Reading the interface between a minibinder and a DinB family protein

The surface covered by the binder was a patch of aromatic and small side chains, set on helices and bordered by loops rich in polar and charged residues. It belonged to a DinB family protein from Phycisphaerae, and the 89-residue minibinder met it with its second and third helices.

The target sequence, possibly one domain of the protein: MPSTTDPIAAFVAVVLDGSFTGQGWQGPTLSGSLRGVSSEQAQWSPSKSRKSIWRHVLHAAYWKHAVARALDPTDETAFPRRPSNWPNLPPKPDEKAWKADRALLAEMHDRLRRAAASIDTGLIHTRPRGRKWTYAQYLAGAAAHDAYHLGQIQLLKRLSRERA

The starting binder: ETMYEIVEKIIKEREEIVKEIVEELAGVGVFTKKQKELAKKFFDRAILLKEAIEQFLEMEDPDEWDLENVEDELRDLKRAQKKLKKALQ

The two are predicted to dock like this:
Amino acid sequence: MPSTTDPIAAFVAVVLDGSFTGQGWQGPTLSGSLRGVSSEQAQWSPSKSRKSIWRHVLHAAYWKHAVARALDPTDETAFPRRPSNWPNLPPKPDEKAWKADRALLAEMHDRLRRAAASIDTGLIHTRPRGRKWTYAQYLAGAAAHDAYHLGQIQLLKRLSRERA
Amino acid sequence: ETMYEIVEKIIKEREEIVKEIVEELAGVGVFTKKQKELAKKFFDRAILLKEAIEQFLEMEDPDEWDLENVEDELRDLKRAQKKLKKALQ
């Protein structure tokens, strides 16, 4: 049975972790970008129509959950925040809630990693039942999503600091 | 077919699913604890799909991920519908 020596599985693990917590050649990771971010800074946005750091974190957590479920059609786990896609924040900054949501992001990454590790890599270019993308596209998309939202978070961190 | 036309079909499908379940529930005399639990989950899923639809329709420039979210909520509603219907048999 293939495991850590499966080159496709090894590549997927590198890609998923490299954008999230891993030692990547692409600079900061998503989880690393949150270091030192307070709930007040996380909730701030440059305008009412713009997403805050905290909204991006919950959105990233949501899509790790959603991709994990796409990879395994028997997975019926509910996401514990609402609405889907872009969950709401507490009305005021709350360090406990912020800490819980950073933990949720990490939990969803672990869940995505486990789902990715369980796929049949021989089927990597096929579509999970009832889905419009292939396993490969979902996995690459999840990593690209992390990188995209990392860029947004880094910009928001700079904007919030320059405001002051 | 545009993403808005797809979502309009999903709106109509949600309405039909909810109507069917309400009619089936109206025919039940005494609910078991399991039936009550599944009904709560079903209606919560119907609300979550409504929220996803509203979110999508308010977006300035929705993309295929945003549509996928609405479709996921519909899949979850259909799953909850199936479980509830089975428990009502």

All structures and binding effects here were model predictions, and experiments might show something different. Each variant was built on, and compared with, the best design so far, called the template.

The first variant combined L67P and E68M in the binder's third helix. Leu67 had only grazed target Lys132, whereas Glu68 lay against target Trp63, Lys132 and Trp133, formed a salt bridge with Arg131 and hydrogen-bonded to Tyr138. The pair ranked about level with the template, which was kept. Pro67 made no steady contact, and Met68 retained only Trp63. Binder Gln55 traded its partners for target Trp86, which may have offset some of the loss.

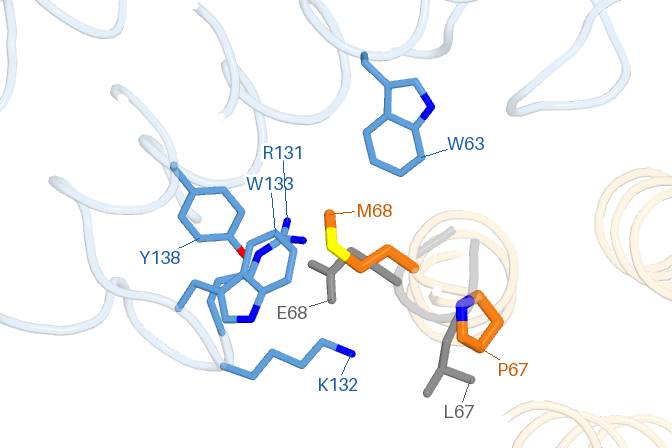
E68M and L67P with target Trp63, Arg131, Lys132, Trp133 and Tyr138; in the close-ups, old side chains are gray, new ones orange and target residues blue. Only one of the repeated predictions is pictured each time, with dashes for its possible hydrogen bonds; the description keeps to bonds found in a majority of the models.

Q55I, in the second helix, replaced a glutamine that hydrogen-bonded to target Asn85 and the backbone of Ser84. It was predicted to be neutral and was not adopted. Isoleucine rested against target Pro83, so a nonpolar contact apparently could stand in for the polar ones.

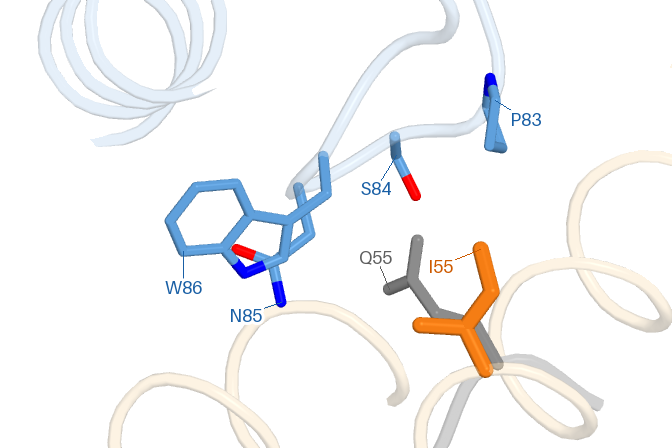
Q55I with target Pro83, Ser84, Asn85 and Trp86.

L67F and E73A came together, changing the leucine that brushed target Lys132 and a glutamate hydrogen-bonded to target Ser84. Predicted binding hardly moved, and the template stood. Phe67 remained peripheral and Ala73 had no lasting partner, suggesting that neither original side chain contributed much on balance.

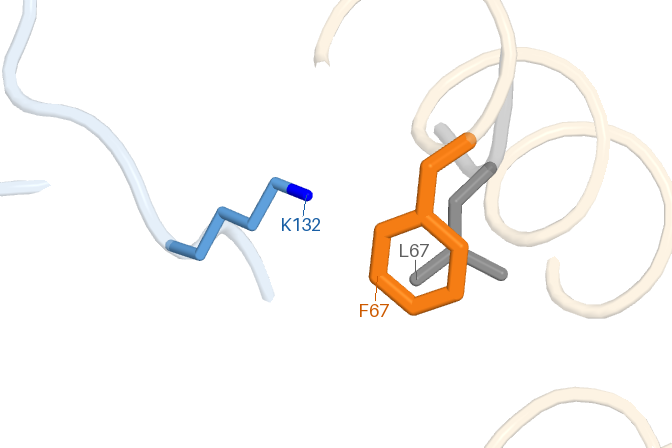
L67F with target Lys132.

E73Q changed that same glutamate, the partner of target Ser84, to its amide. This variant came out ahead in the prediction and became the template. Gln73 hydrogen-bonded to target Tyr62 while lying against Ser84, and binder Glu51 gained contact with target Pro83. An amide can donate as well as accept hydrogen bonds and costs less to bury than a carboxylate, which probably suited these uncharged neighbors.

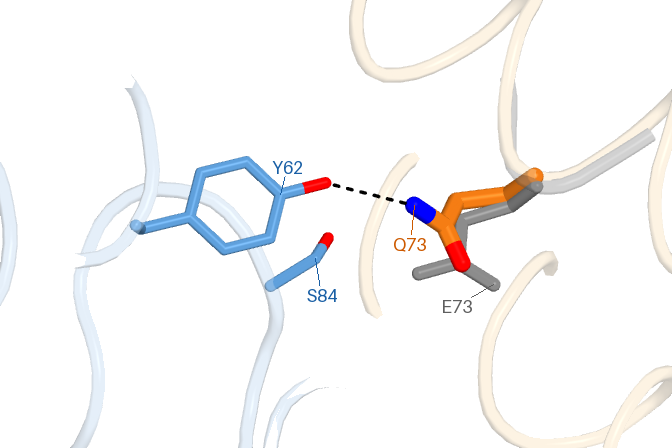
E73Q with target Tyr62 and Ser84.

Next came L48M with D72N. Leu48, in the second helix, had leaned on target Arg82, and Asp72, in the third, had formed a salt bridge with target Arg131. Predicted binding was stronger, and both substitutions were carried forward. Met48 stayed against Arg82, while Asn72 hydrogen-bonded to Tyr62 as well as Arg131. Binder Asn69 and Gln73 also added contacts with target Ser84. A better-connected polar network was a plausible reason, though neither substitution was tested alone.

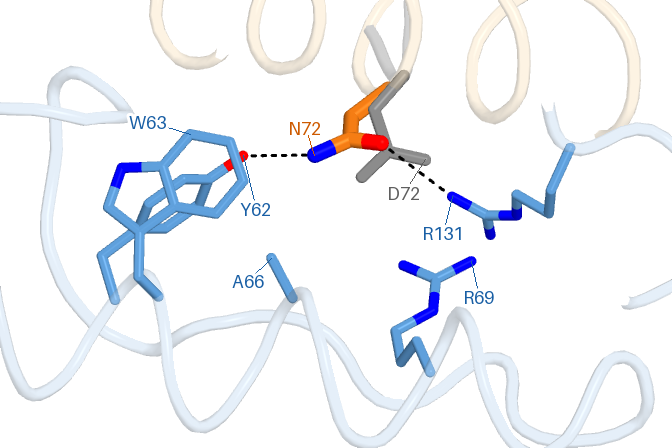
D72N with target Tyr62, Trp63, Ala66, Arg69 and Arg131.

E51R and W65F altered both contacting helices. Glu51 had paired with target Arg82, and Trp65 had nestled among target Trp63, Val67, Trp133 and Gly141. The variant ranked far lower and was dropped. The binder shifted, Arg51 found no steady partner, and Phe65 reached only the target tryptophans. Either a positive charge facing Arg82 or a smaller ring in the hydrophobic pocket could have been responsible.

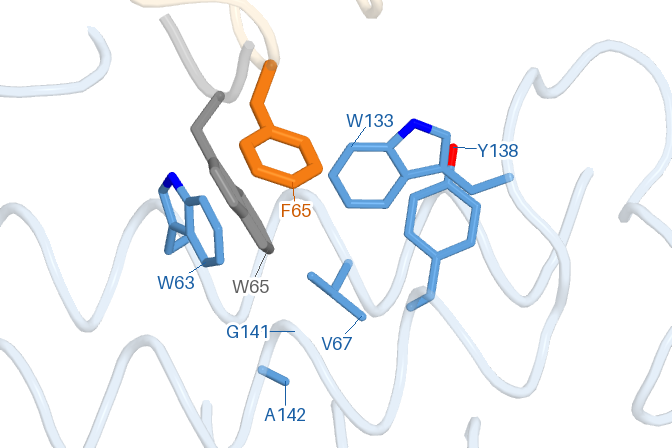
W65F with target Trp63, Val67, Trp133, Tyr138, Gly141 and Ala142.

W65V changed the same pocket-filling tryptophan, this time alongside E71Q, at a glutamate salt-bridged to target Lys132. The combination fell far behind in the prediction, and the binder could not be placed with confidence. Valine was probably too small for the pocket, in keeping with the phenylalanine variant, but the loss of Glu71's charge may also have mattered.

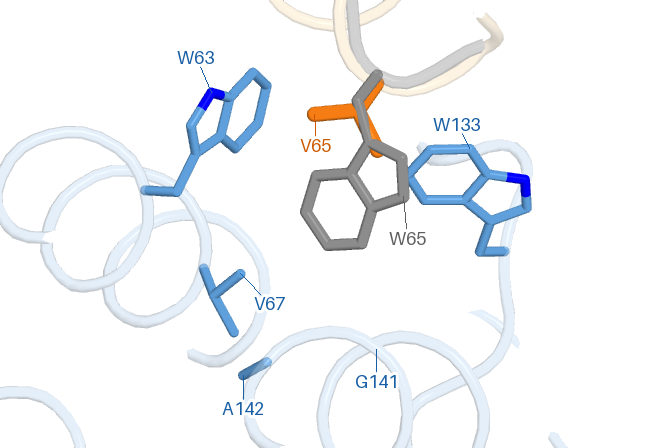
W65V, laid onto the template's pose, with target Trp63, Val67, Trp133, Gly141 and Ala142.

N72L put a leucine in place of the asparagine that hydrogen-bonded to target Tyr62 and Arg131. Predicted binding was weaker, so asparagine stayed. Leu72 touched target Ala66 instead, while binder Glu68 lost its salt bridge to Arg131 and Gln73 its hydrogen bond to Ser84. Because the two side chains are similar in size, polarity seemed to be what counted.

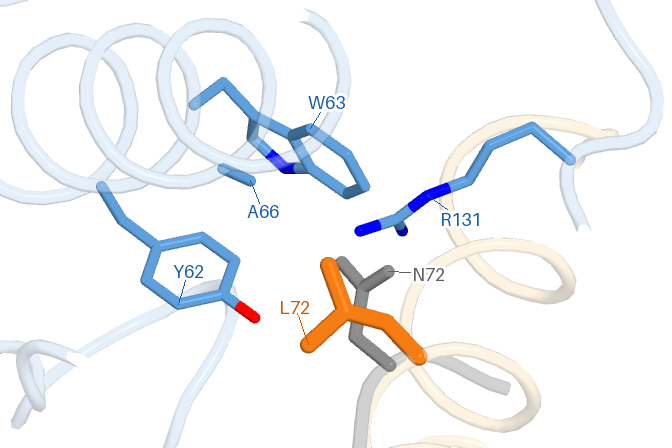
N72L with target Tyr62, Trp63, Ala66 and Arg131.

N69L made the same exchange about a helical turn away. Asn69 had hydrogen-bonded to target Tyr62 and Ser84 and fitted closely against Trp63 and Asn85. The substitution was predicted to be strongly deleterious. Leucine still touched Tyr62 and Asn85 but offered no side-chain hydrogen bonds, and binder Gln55 and Asp66 both lost theirs to Asn85. New contacts from binder Arg45 to target Glu76 and Ala78 evidently did not compensate.

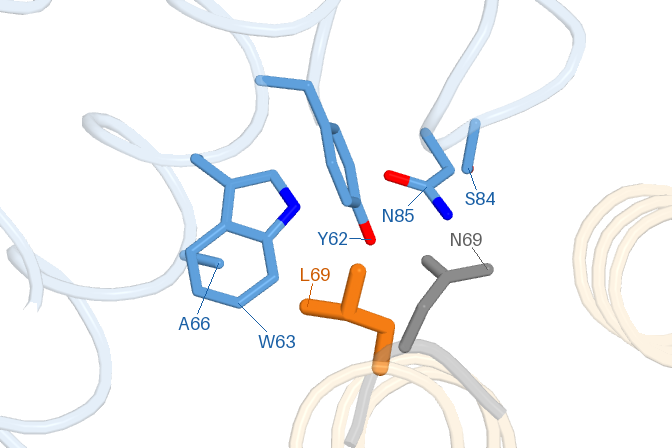
N69L with target Tyr62, Trp63, Ala66, Ser84 and Asn85.

N69L was then paired with D66E, which lengthened an aspartate hydrogen-bonded to target Asn85. This variant also ranked far below the template. Glu66 only skimmed Asn85, and Leu69 touched Tyr62, Trp63 and Asn85 without hydrogen bonds. Since N69L alone had been enough for a large drop, little could be concluded about D66E.

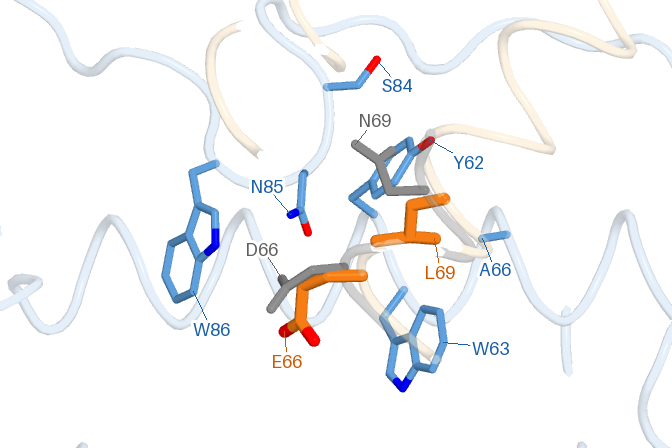
N69L and D66E with target Tyr62, Trp63, Ala66, Ser84, Asn85 and Trp86.

K83E reversed the charge of a lysine that formed a salt bridge with target Glu76, late in the third helix. The prediction was essentially unchanged, and the lysine was kept. Glu83 now sat near a like charge, but at this edge of the interface water may have screened attraction and repulsion alike.

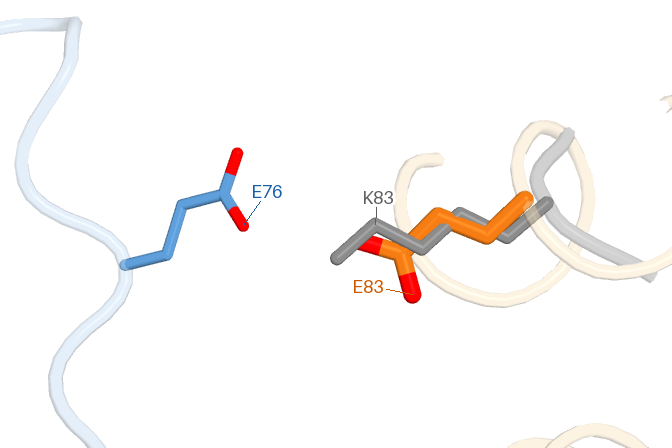
K83E with target Glu76.

Q73K introduced a positive charge where glutamine had hydrogen-bonded to target Tyr62 and Ser84. Predicted binding was much weaker. Lys73 lost those bonds and lay near target Arg69, and binder Asn72 let go of Tyr62. Alanine had been tolerated here in an earlier pair, so repulsion and disturbance of the neighbors were likelier explanations than the missing glutamine alone.

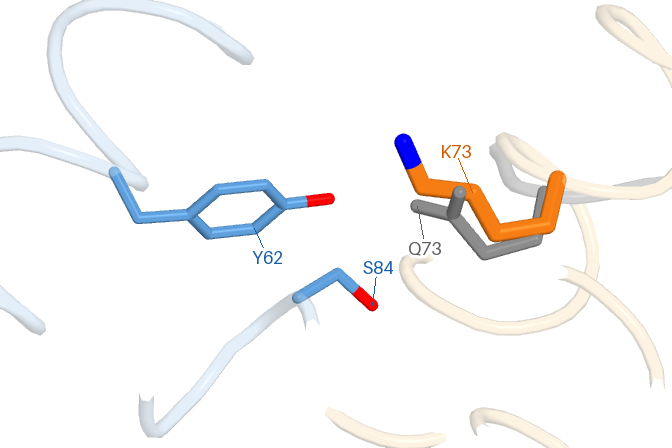
Q73K with target Tyr62 and Ser84.

Q55M and N69Y replaced two amides, Gln55 bonded to target Ser84 and Asn85, and Asn69 bonded to target Tyr62 and Ser84. The pair came out far behind in the prediction. Met55 just brushed target Trp86. Tyr69 kept the asparagine's neighbors but hydrogen-bonded to the Asn85 backbone instead, while binder Asp66 lost its bond to Asn85 and Gln73 its hold on Ser84. Given the earlier tolerance at position 55, the bulky tyrosine was the likelier cause.

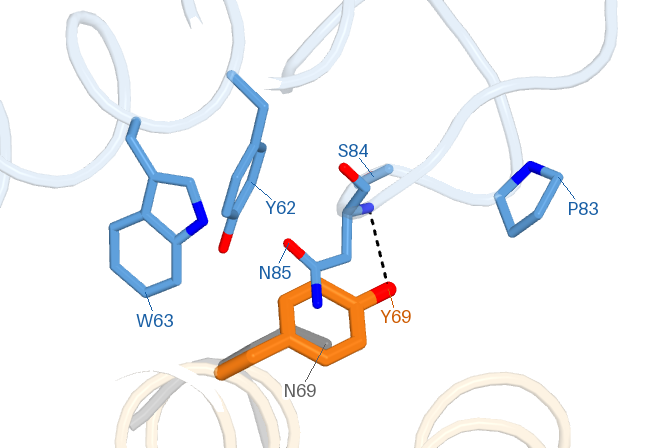
N69Y with target Tyr62, Trp63, Pro83, Ser84 and Asn85.

D66L and E68K changed two acids. Asp66 had hydrogen-bonded to target Asn85, and Glu68, bonded to target Tyr138 beside Trp63 and Trp133, had formed salt bridges with Arg131 and Lys132. The variant ranked far lower, with no reliable binding arrangement. Methionine had been tolerated at 68, so a lysine facing those basic residues may have been the problem, although D66L could not be excluded.

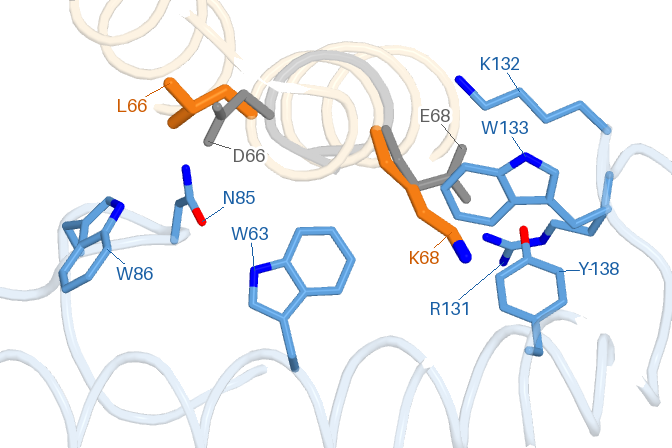
E68K and D66L, laid onto the template's pose, with target Trp63, Asn85, Trp86, Arg131, Lys132, Trp133 and Tyr138.

E64F placed an aromatic ring where glutamate had paired with target Lys132 and rested on Trp133. Its predicted effect was neutral, leaving the template in place. Phe64 made only glancing contact with Trp133. The lost salt bridge was perhaps dispensable because binder Glu68 and Glu71 also served Lys132.

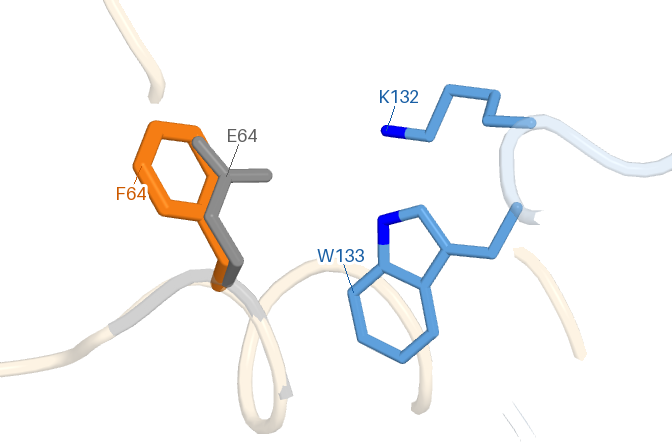
E64F with target Lys132 and Trp133.

N69K swapped the asparagine bonded to target Tyr62 and Ser84 for a long, charged side chain. It was predicted to be highly deleterious, and the binder's position became uncertain. Like leucine and tyrosine, lysine probably could not reproduce the hydrogen bonds of a compact amide in this confined space.

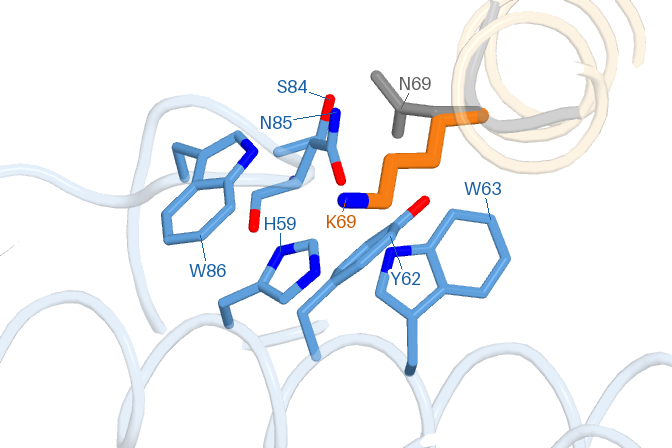
N69K, laid onto the template's pose, with target His59, Tyr62, Trp63, Ser84, Asn85 and Trp86.

The best design overall carried L48M, D72N and E73Q. It ranked far higher than the starting binder, and its interface was predicted with confidence.

Its sequence: ETMYEIVEKIIKEREEIVKEIVEELAGVGVFTKKQKELAKKFFDRAIMLKEAIEQFLEMEDPDEWDLENVENQLRDLKRAQKKLKKALQ

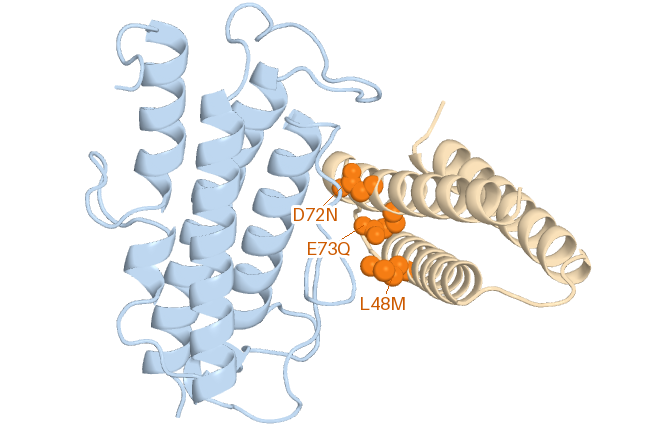
The final complex, with the target pale blue, the binder pale orange and the side chains that differ from the start as orange spheres.

The predictions favored a binder whose third helix presented uncharged amides to target Tyr62 and Ser84: Asn69 above all, supported by Asn72 and Gln73. They also favored keeping Trp65 in the pocket of target Trp63, Val67, Trp133 and Gly141, though it was only ever changed in pairs. Around this core, the best design offered acids to the target's basic residues, with Glu51 facing Arg82 and Glu68 and Glu71 facing the Arg131 and Lys132 loop, and it kept Asp66 bonded to Asn85. Binder positions 55, 64, 67 and 83 were more forgiving. The changes to avoid, by these predictions, were nonpolar, bulky or charged replacements at 69, leucine at 72 and lysine at 73, and probably also a smaller side chain at 65 or a positive charge at 51 or 68.